Redesigning a minibinder against Streptomyces ribonuclease VapC

The target was the ribonuclease VapC from Streptomyces, with the sequence: MIYLLDTNVVAEITTRPKPAPAVVAWARSVPAPALHLSVITIAEIEAGIEGTRDLVRRTAFERALTDVRERYRDRIAAIGEREALAYLALHRRLKSAGTSIDPPDALIAATALTNGWTLVSRNTKHLARSGALLLNPWEYEG

The starting binder was: MSKDSPSYKFLEKKLGKEDFEDFFLSFQYNPKAFKIEDIRNSPVFKIFFFNEKNILKRKGVKVSDEELKKALEEFMKEYLEELQ

All structures and binding outcomes here were predicted by computation, and none came from an experiment.

Round 1 made the replacements N51D and N54L in the binder's third helix. Asn51 had hydrogen-bonded to the backbone of target Leu134, and Asn54 had rested against target Glu139. Following these changes, the binder was predicted to bind far less tightly, and the starting design remained the baseline. No reliable pose emerged. Aspartate lacks asparagine's side-chain hydrogen-bond donor, and leucine is a poor partner for a carboxylate, so either could have been responsible.

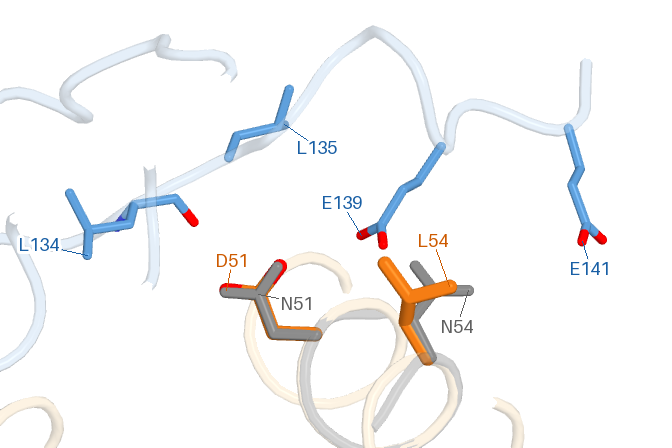
N51D and N54L near target Leu134 and Glu139, with old side chains gray, new ones orange and target residues blue. Throughout, dashed lines are the polar contacts of just the one model drawn; the description keeps to bonds found in a majority of the models.

Round 2 tried S26A in helix 2 and V44A in helix 3. Ser26 had hydrogen-bonded to the backbone of target Ala132, while Val44 had packed against target Met1 and Leu133. Once both were made, the predicted interaction was strengthened, and this became the baseline. The alanines only grazed the target, Ala26 at Gly131 and Ala132, Ala44 at Met1 and Leu133, but binder Pro43 now reached Met1. Smaller side chains may have let the helices settle more comfortably, though neither replacement could be credited separately.

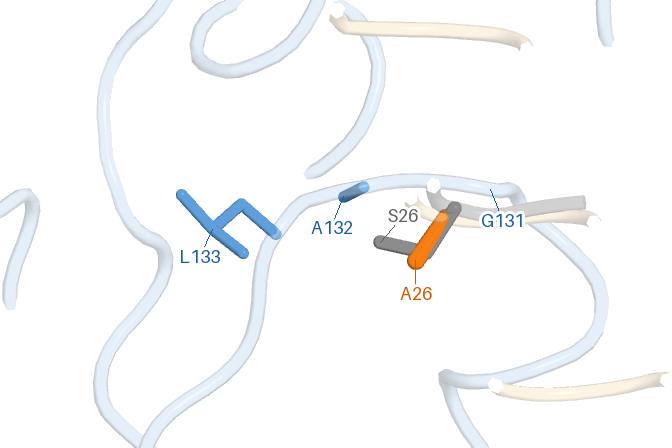
S26A beside target Gly131, Ala132 and Leu133.

Round 3 combined F50M and N51L in helix 3. Phe50 had lain against target Leu135, Glu139 and Tyr140, next to Asn51 and its backbone bond. The pair severely compromised predicted affinity and was dropped. The model could not place the binder with confidence. Leucine's side chain cannot hydrogen-bond, which made position 51 a suspect again.

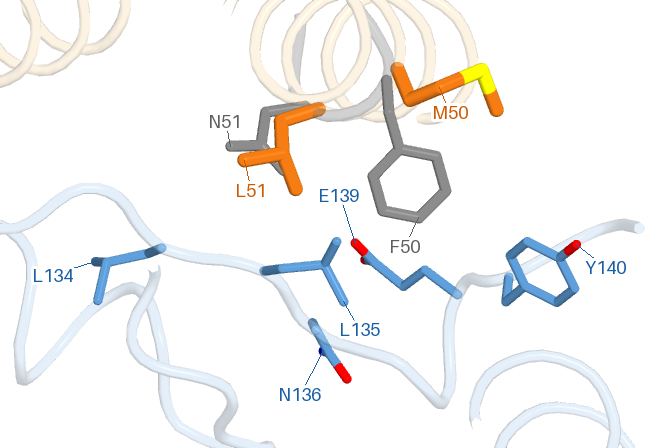
F50M and N51L near target Leu134, Leu135 and Tyr140.

Round 4 made P43F, A44W and I47V, all in helix 3. Pro43 had touched target Met1, Ala44 had brushed Met1 and Leu133, and Ile47 had packed against both and Thr118. The predicted consequence for complex formation was a large loss, so the baseline stood. There was no dependable pose, but the aromatic rings may have crowded Met1, or valine may have underfilled the hydrophobic patch.

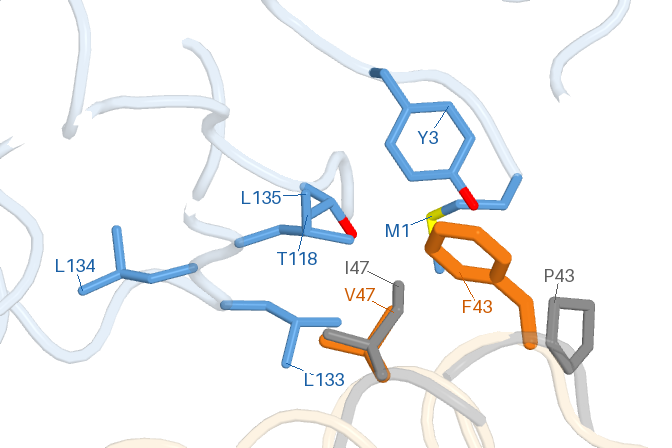
I47V and P43F near target Met1, Thr118 and Leu133.

Round 5 paired L25M with N51D. Leu25, in helix 2, had packed against target Arg129 and Gly131, and Asn51 had held the Leu134 backbone. Introducing them brought a steep decline in predicted binding, and neither was kept. The binder's placement was uncertain. Since leucine to methionine is usually mild, the aspartate shared with round 1 seemed the likelier cause.

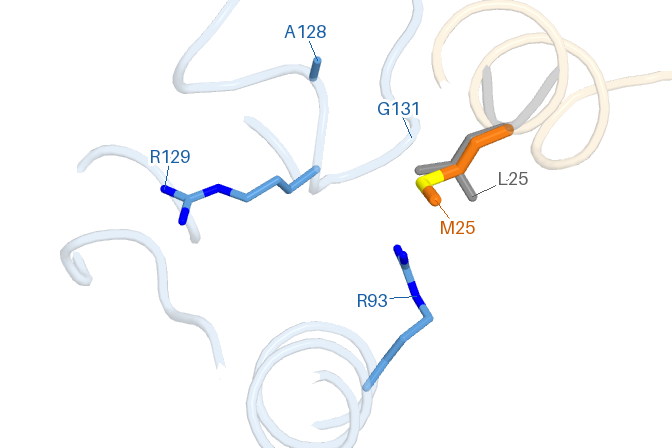
L25M near target Arg129 and Gly131.

Round 6 tested D22S alone. In the baseline, this helix 2 aspartate had formed a salt bridge with target Lys125 and touched Ala128. In the variant, predicted binding was about as strong as in the baseline, which was retained. Serine merely skimmed Ala128. The salt bridge was apparently dispensable here, as solvent-exposed ion pairs often are.

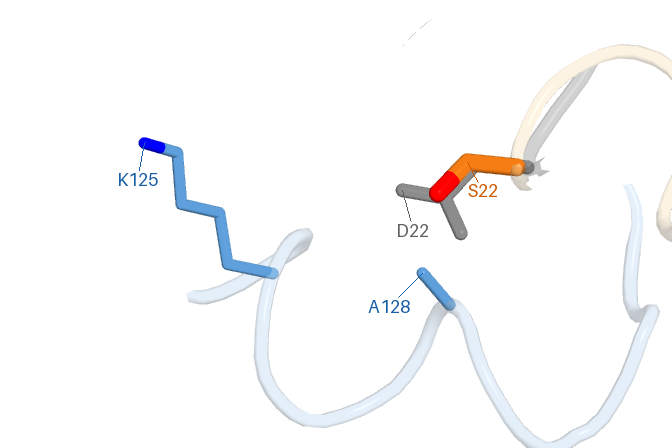
D22S near target Lys125 and Ala128.

Round 7 made E18Q in helix 2 and R58N in helix 3. Glu18 had made no consistent target contact, whereas Arg58 had paired with target Glu139. Following these replacements, the binder was predicted to bind less tightly, and they were discarded. It took a different pose, with Gln18 against target Arg92 and Asn58 hydrogen-bonded to the backbone of target Ser96 and Ala97. Losing the Glu139 salt bridge may have released the original arrangement.

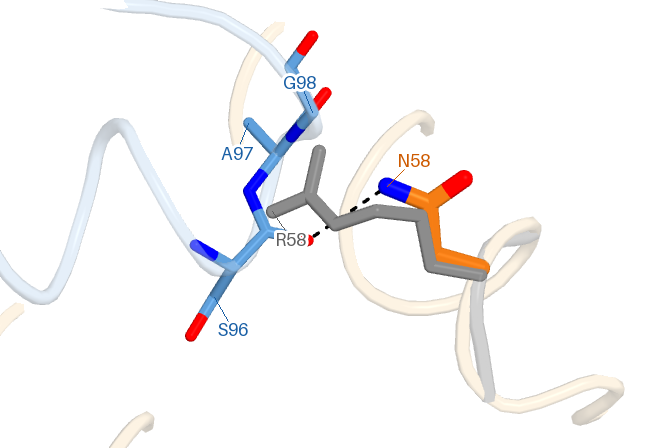
R58N near target Ser96, Ala97 and Gly98.

Round 8 put A44I, F50R and N51L into helix 3. Ala44 had lightly touched target Met1 and Leu133, Phe50 had covered Leu135, Glu139 and Tyr140, and Asn51 had bonded to Leu134. Once these were made, the predicted interaction was badly undermined, leaving the baseline unchanged. No convincing complex formed. The missing asparagine might have sufficed, though added bulk at 44 or a charge against Leu135 could have contributed.

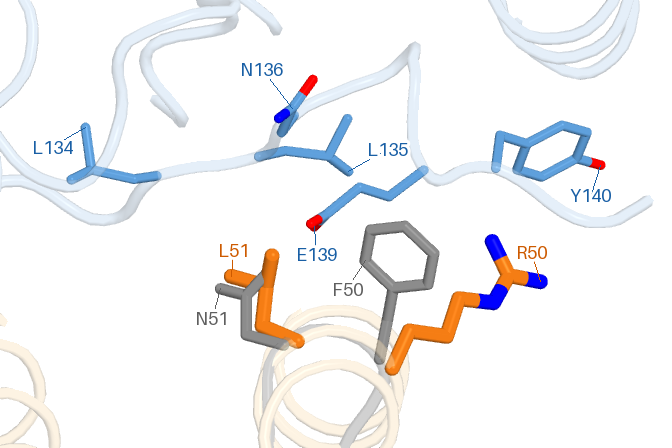
F50R and N51L near target Leu134, Leu135 and Glu139.

Round 9 combined D22N, Y29W and P43K. Asp22 had paired with target Lys125 and touched Ala128, and Pro43 had met Met1. Tyr29, in helix 2, had hydrogen-bonded to target Arg93 and packed against it and Gly131. These mutations sharply compromised predicted affinity and were set aside. The pose was unresolved. Because Asp22 had already given up its charge harmlessly, the larger ring at 29 or the lysine at 43 looked more suspect.

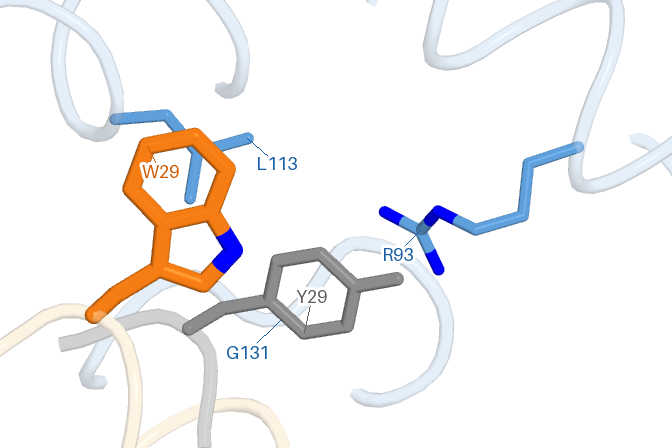
Y29W near target Arg93, Leu113 and Gly131.

Round 10 tested F50M by itself, replacing the ring that had lain on target Leu135, Glu139 and Tyr140. The predicted consequence was a gain in binding, and the variant became the baseline. Met50 kept Leu135 and Tyr140 but no longer touched Glu139. A flexible hydrophobic chain probably fitted this edge better than a rigid ring. The result also pointed to N51L as the problem in round 3.

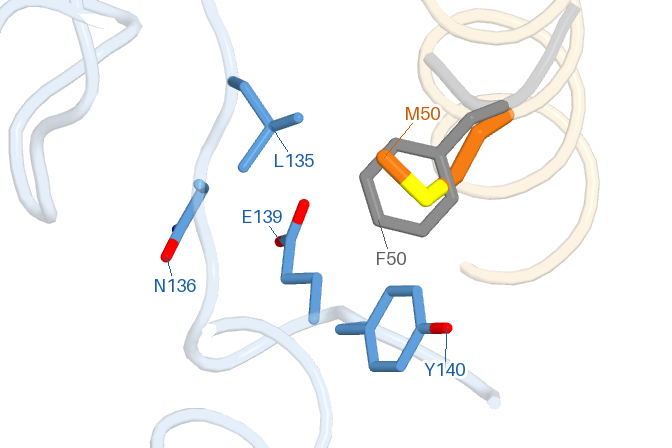
F50M near target Leu135, Glu139 and Tyr140.

Round 11 made L25E, A33K and I47V. Leu25 had packed against target Arg129 and Gly131, Ile47 against Met1, Thr118 and Leu133, and Ala33 in helix 2 had no regular contact. Introducing all three produced a large decline in predicted binding, and the baseline held. No trustworthy pose was found. Charging Leu25 or shortening Ile47 could each have eroded hydrophobic packing.

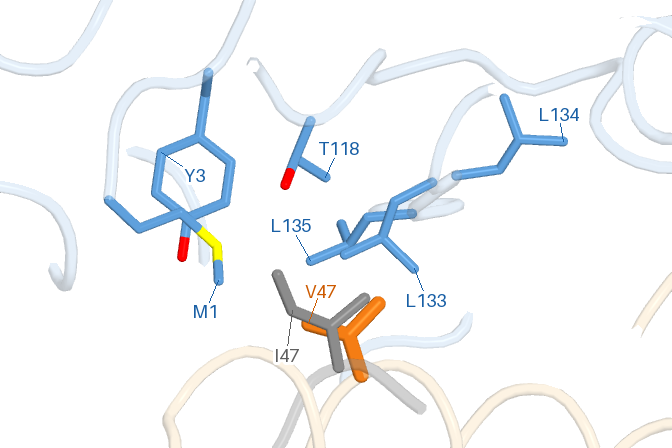
I47V near target Met1, Thr118, Leu133 and Leu135.

Round 12 brought together N30Q, P31A and K70E. Asn30 had hydrogen-bonded to the backbone of target Gly131, while neither Pro31, beside it in helix 2, nor Lys70 in helix 4 had a lasting target contact. In this variant, predicted binding was stronger than in the baseline, so all three were carried forward. Gln30 packed against target Leu133, while Ala31 and Glu70 stayed out of contact. Binder Glu18 gained a salt bridge to target Arg129, as Leu25 lost Arg129 and Tyr29 lost Arg93. Helix 2 seemed to have adjusted, perhaps through the longer glutamine or the removal of proline, but the contributions could not be separated.

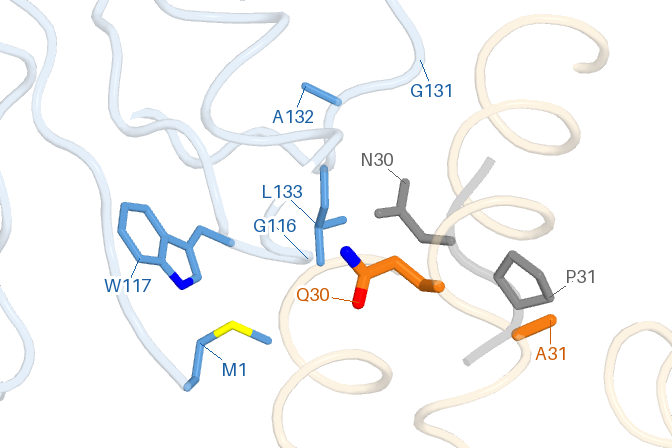
N30Q and P31A near target Gly131, Ala132 and Leu133.

Round 13 tried D22S, Y29E and V63I. Asp22 had by now paired with target Arg129 while touching Ala128, Tyr29 had packed against Leu113 and Gly131, and the loop residue Val63 had no stable contact. Following these changes, the binder was predicted to bind much less tightly, and none was adopted. Ser22 only brushed Ala128 and Arg129, Glu29 kept just Leu113, Ile63 stayed clear, and Glu18 lost its salt bridge. Exchanging the ring for a charge was a plausible cause, although Asp22 may also have mattered more than in round 6.

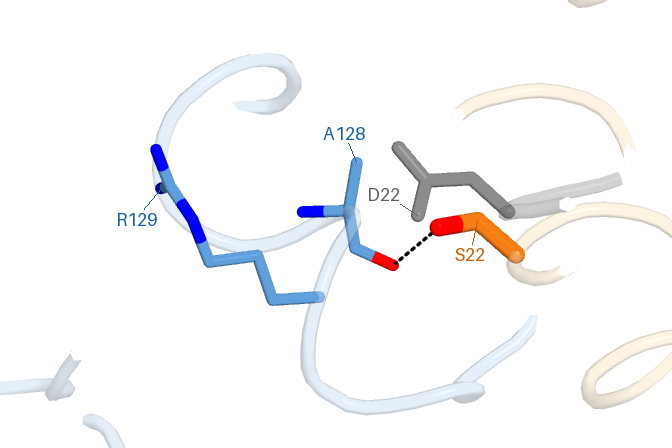
D22S near target Ala128 and Arg129.

Round 14 made S42A, at a binder loop position with no persistent target contact. Once it was made, the predicted interaction was greatly undermined, and the serine was retained. Ala42 made no steady contact either, so the contacts did not explain the loss. Serines just ahead of a helix often cap it, and this one may have stabilized the start of helix 3.

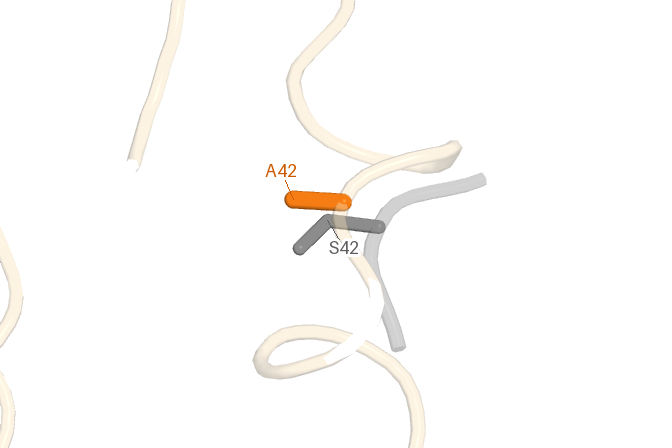
S42A, with no target residue close enough to be drawn.

Round 15 combined Q30Y, P43L and R58V. Gln30 had packed against target Leu133, Pro43 had grazed Met1, and Arg58 had formed its salt bridge with Glu139. The mutations heavily compromised predicted affinity and were not kept. The binder had no well-defined position. Added bulk at 30 or 43 and the removal of the arginine were all possible causes.

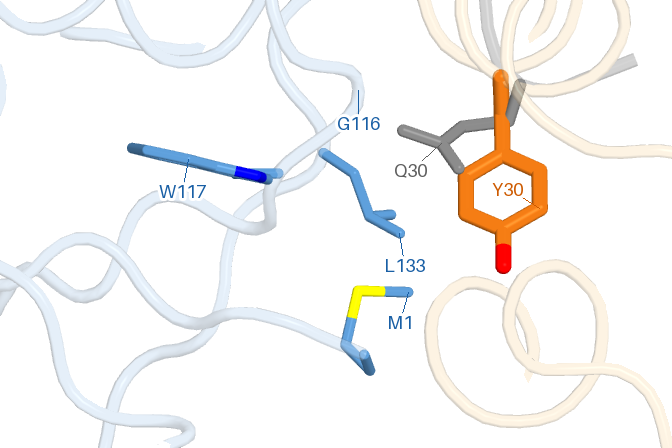
Q30Y near target Met1, Trp117 and Leu133.

Round 16 tested N51H alone, replacing the amide that had bonded to the backbone of target Leu134. The predicted consequence was a large loss of binding, and the baseline stayed. No credible pose remained. Histidine can hydrogen-bond, so, taken with the aspartate and leucine variants, this suggested that the site needed the size and geometry of asparagine's amide.

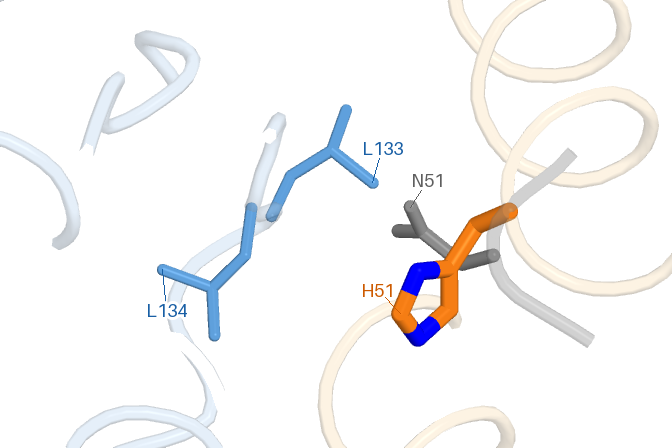
N51H near target Leu133 and Leu134.

The best design was the round 12 variant, carrying S26A, N30Q, P31A, V44A, F50M and K70E. It had a confidently modelled interface and was predicted to bind far better than the start. Its sequence was: MSKDSPSYKFLEKKLGKEDFEDFFLAFQYQAKAFKIEDIRNSPAFKIFFMNEKNILKRKGVKVSDEELKEALEEFMKEYLEELQ

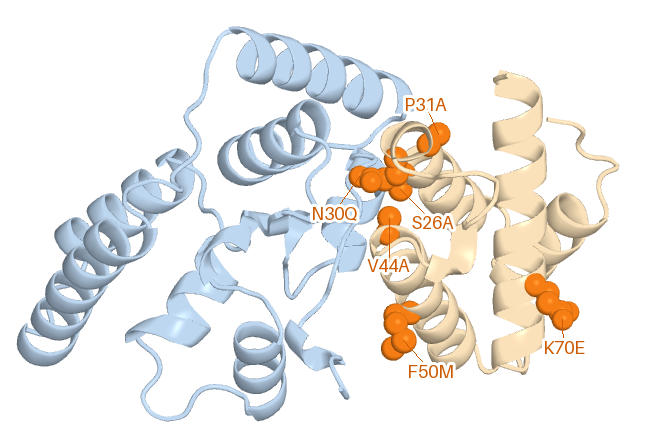
The final complex, with the target pale blue, the binder pale orange and side chains that differ from the start as orange spheres.

The predictions favored a binder that kept Asn51 against the target's Leu134 backbone and surrounded it with hydrophobic packing: Ile47 on Met1, Thr118, Leu133 and Leu135, with Phe48 and Gln30 also on Leu133. Binder Leu25 and Tyr29 covered target Gly131, the tyrosine also reaching Leu113. Complementary polar groups flanked this core, with binder Glu18 and Asp22 facing target Arg129, and binder Asn54 and Arg58 facing target Glu139.

On the binder, the predictions preferred alanines at 26 and 44, tested as a pair, methionine over phenylalanine at 50, although it made no steady contact in the final model, and serine at 42. They argued most clearly against replacing Asn51 or Ser42. More tentatively, since these changes came only in combinations, they disfavored bulk at 43 and 44, shortening Ile47, charges at 25 or 29, and removing Arg58.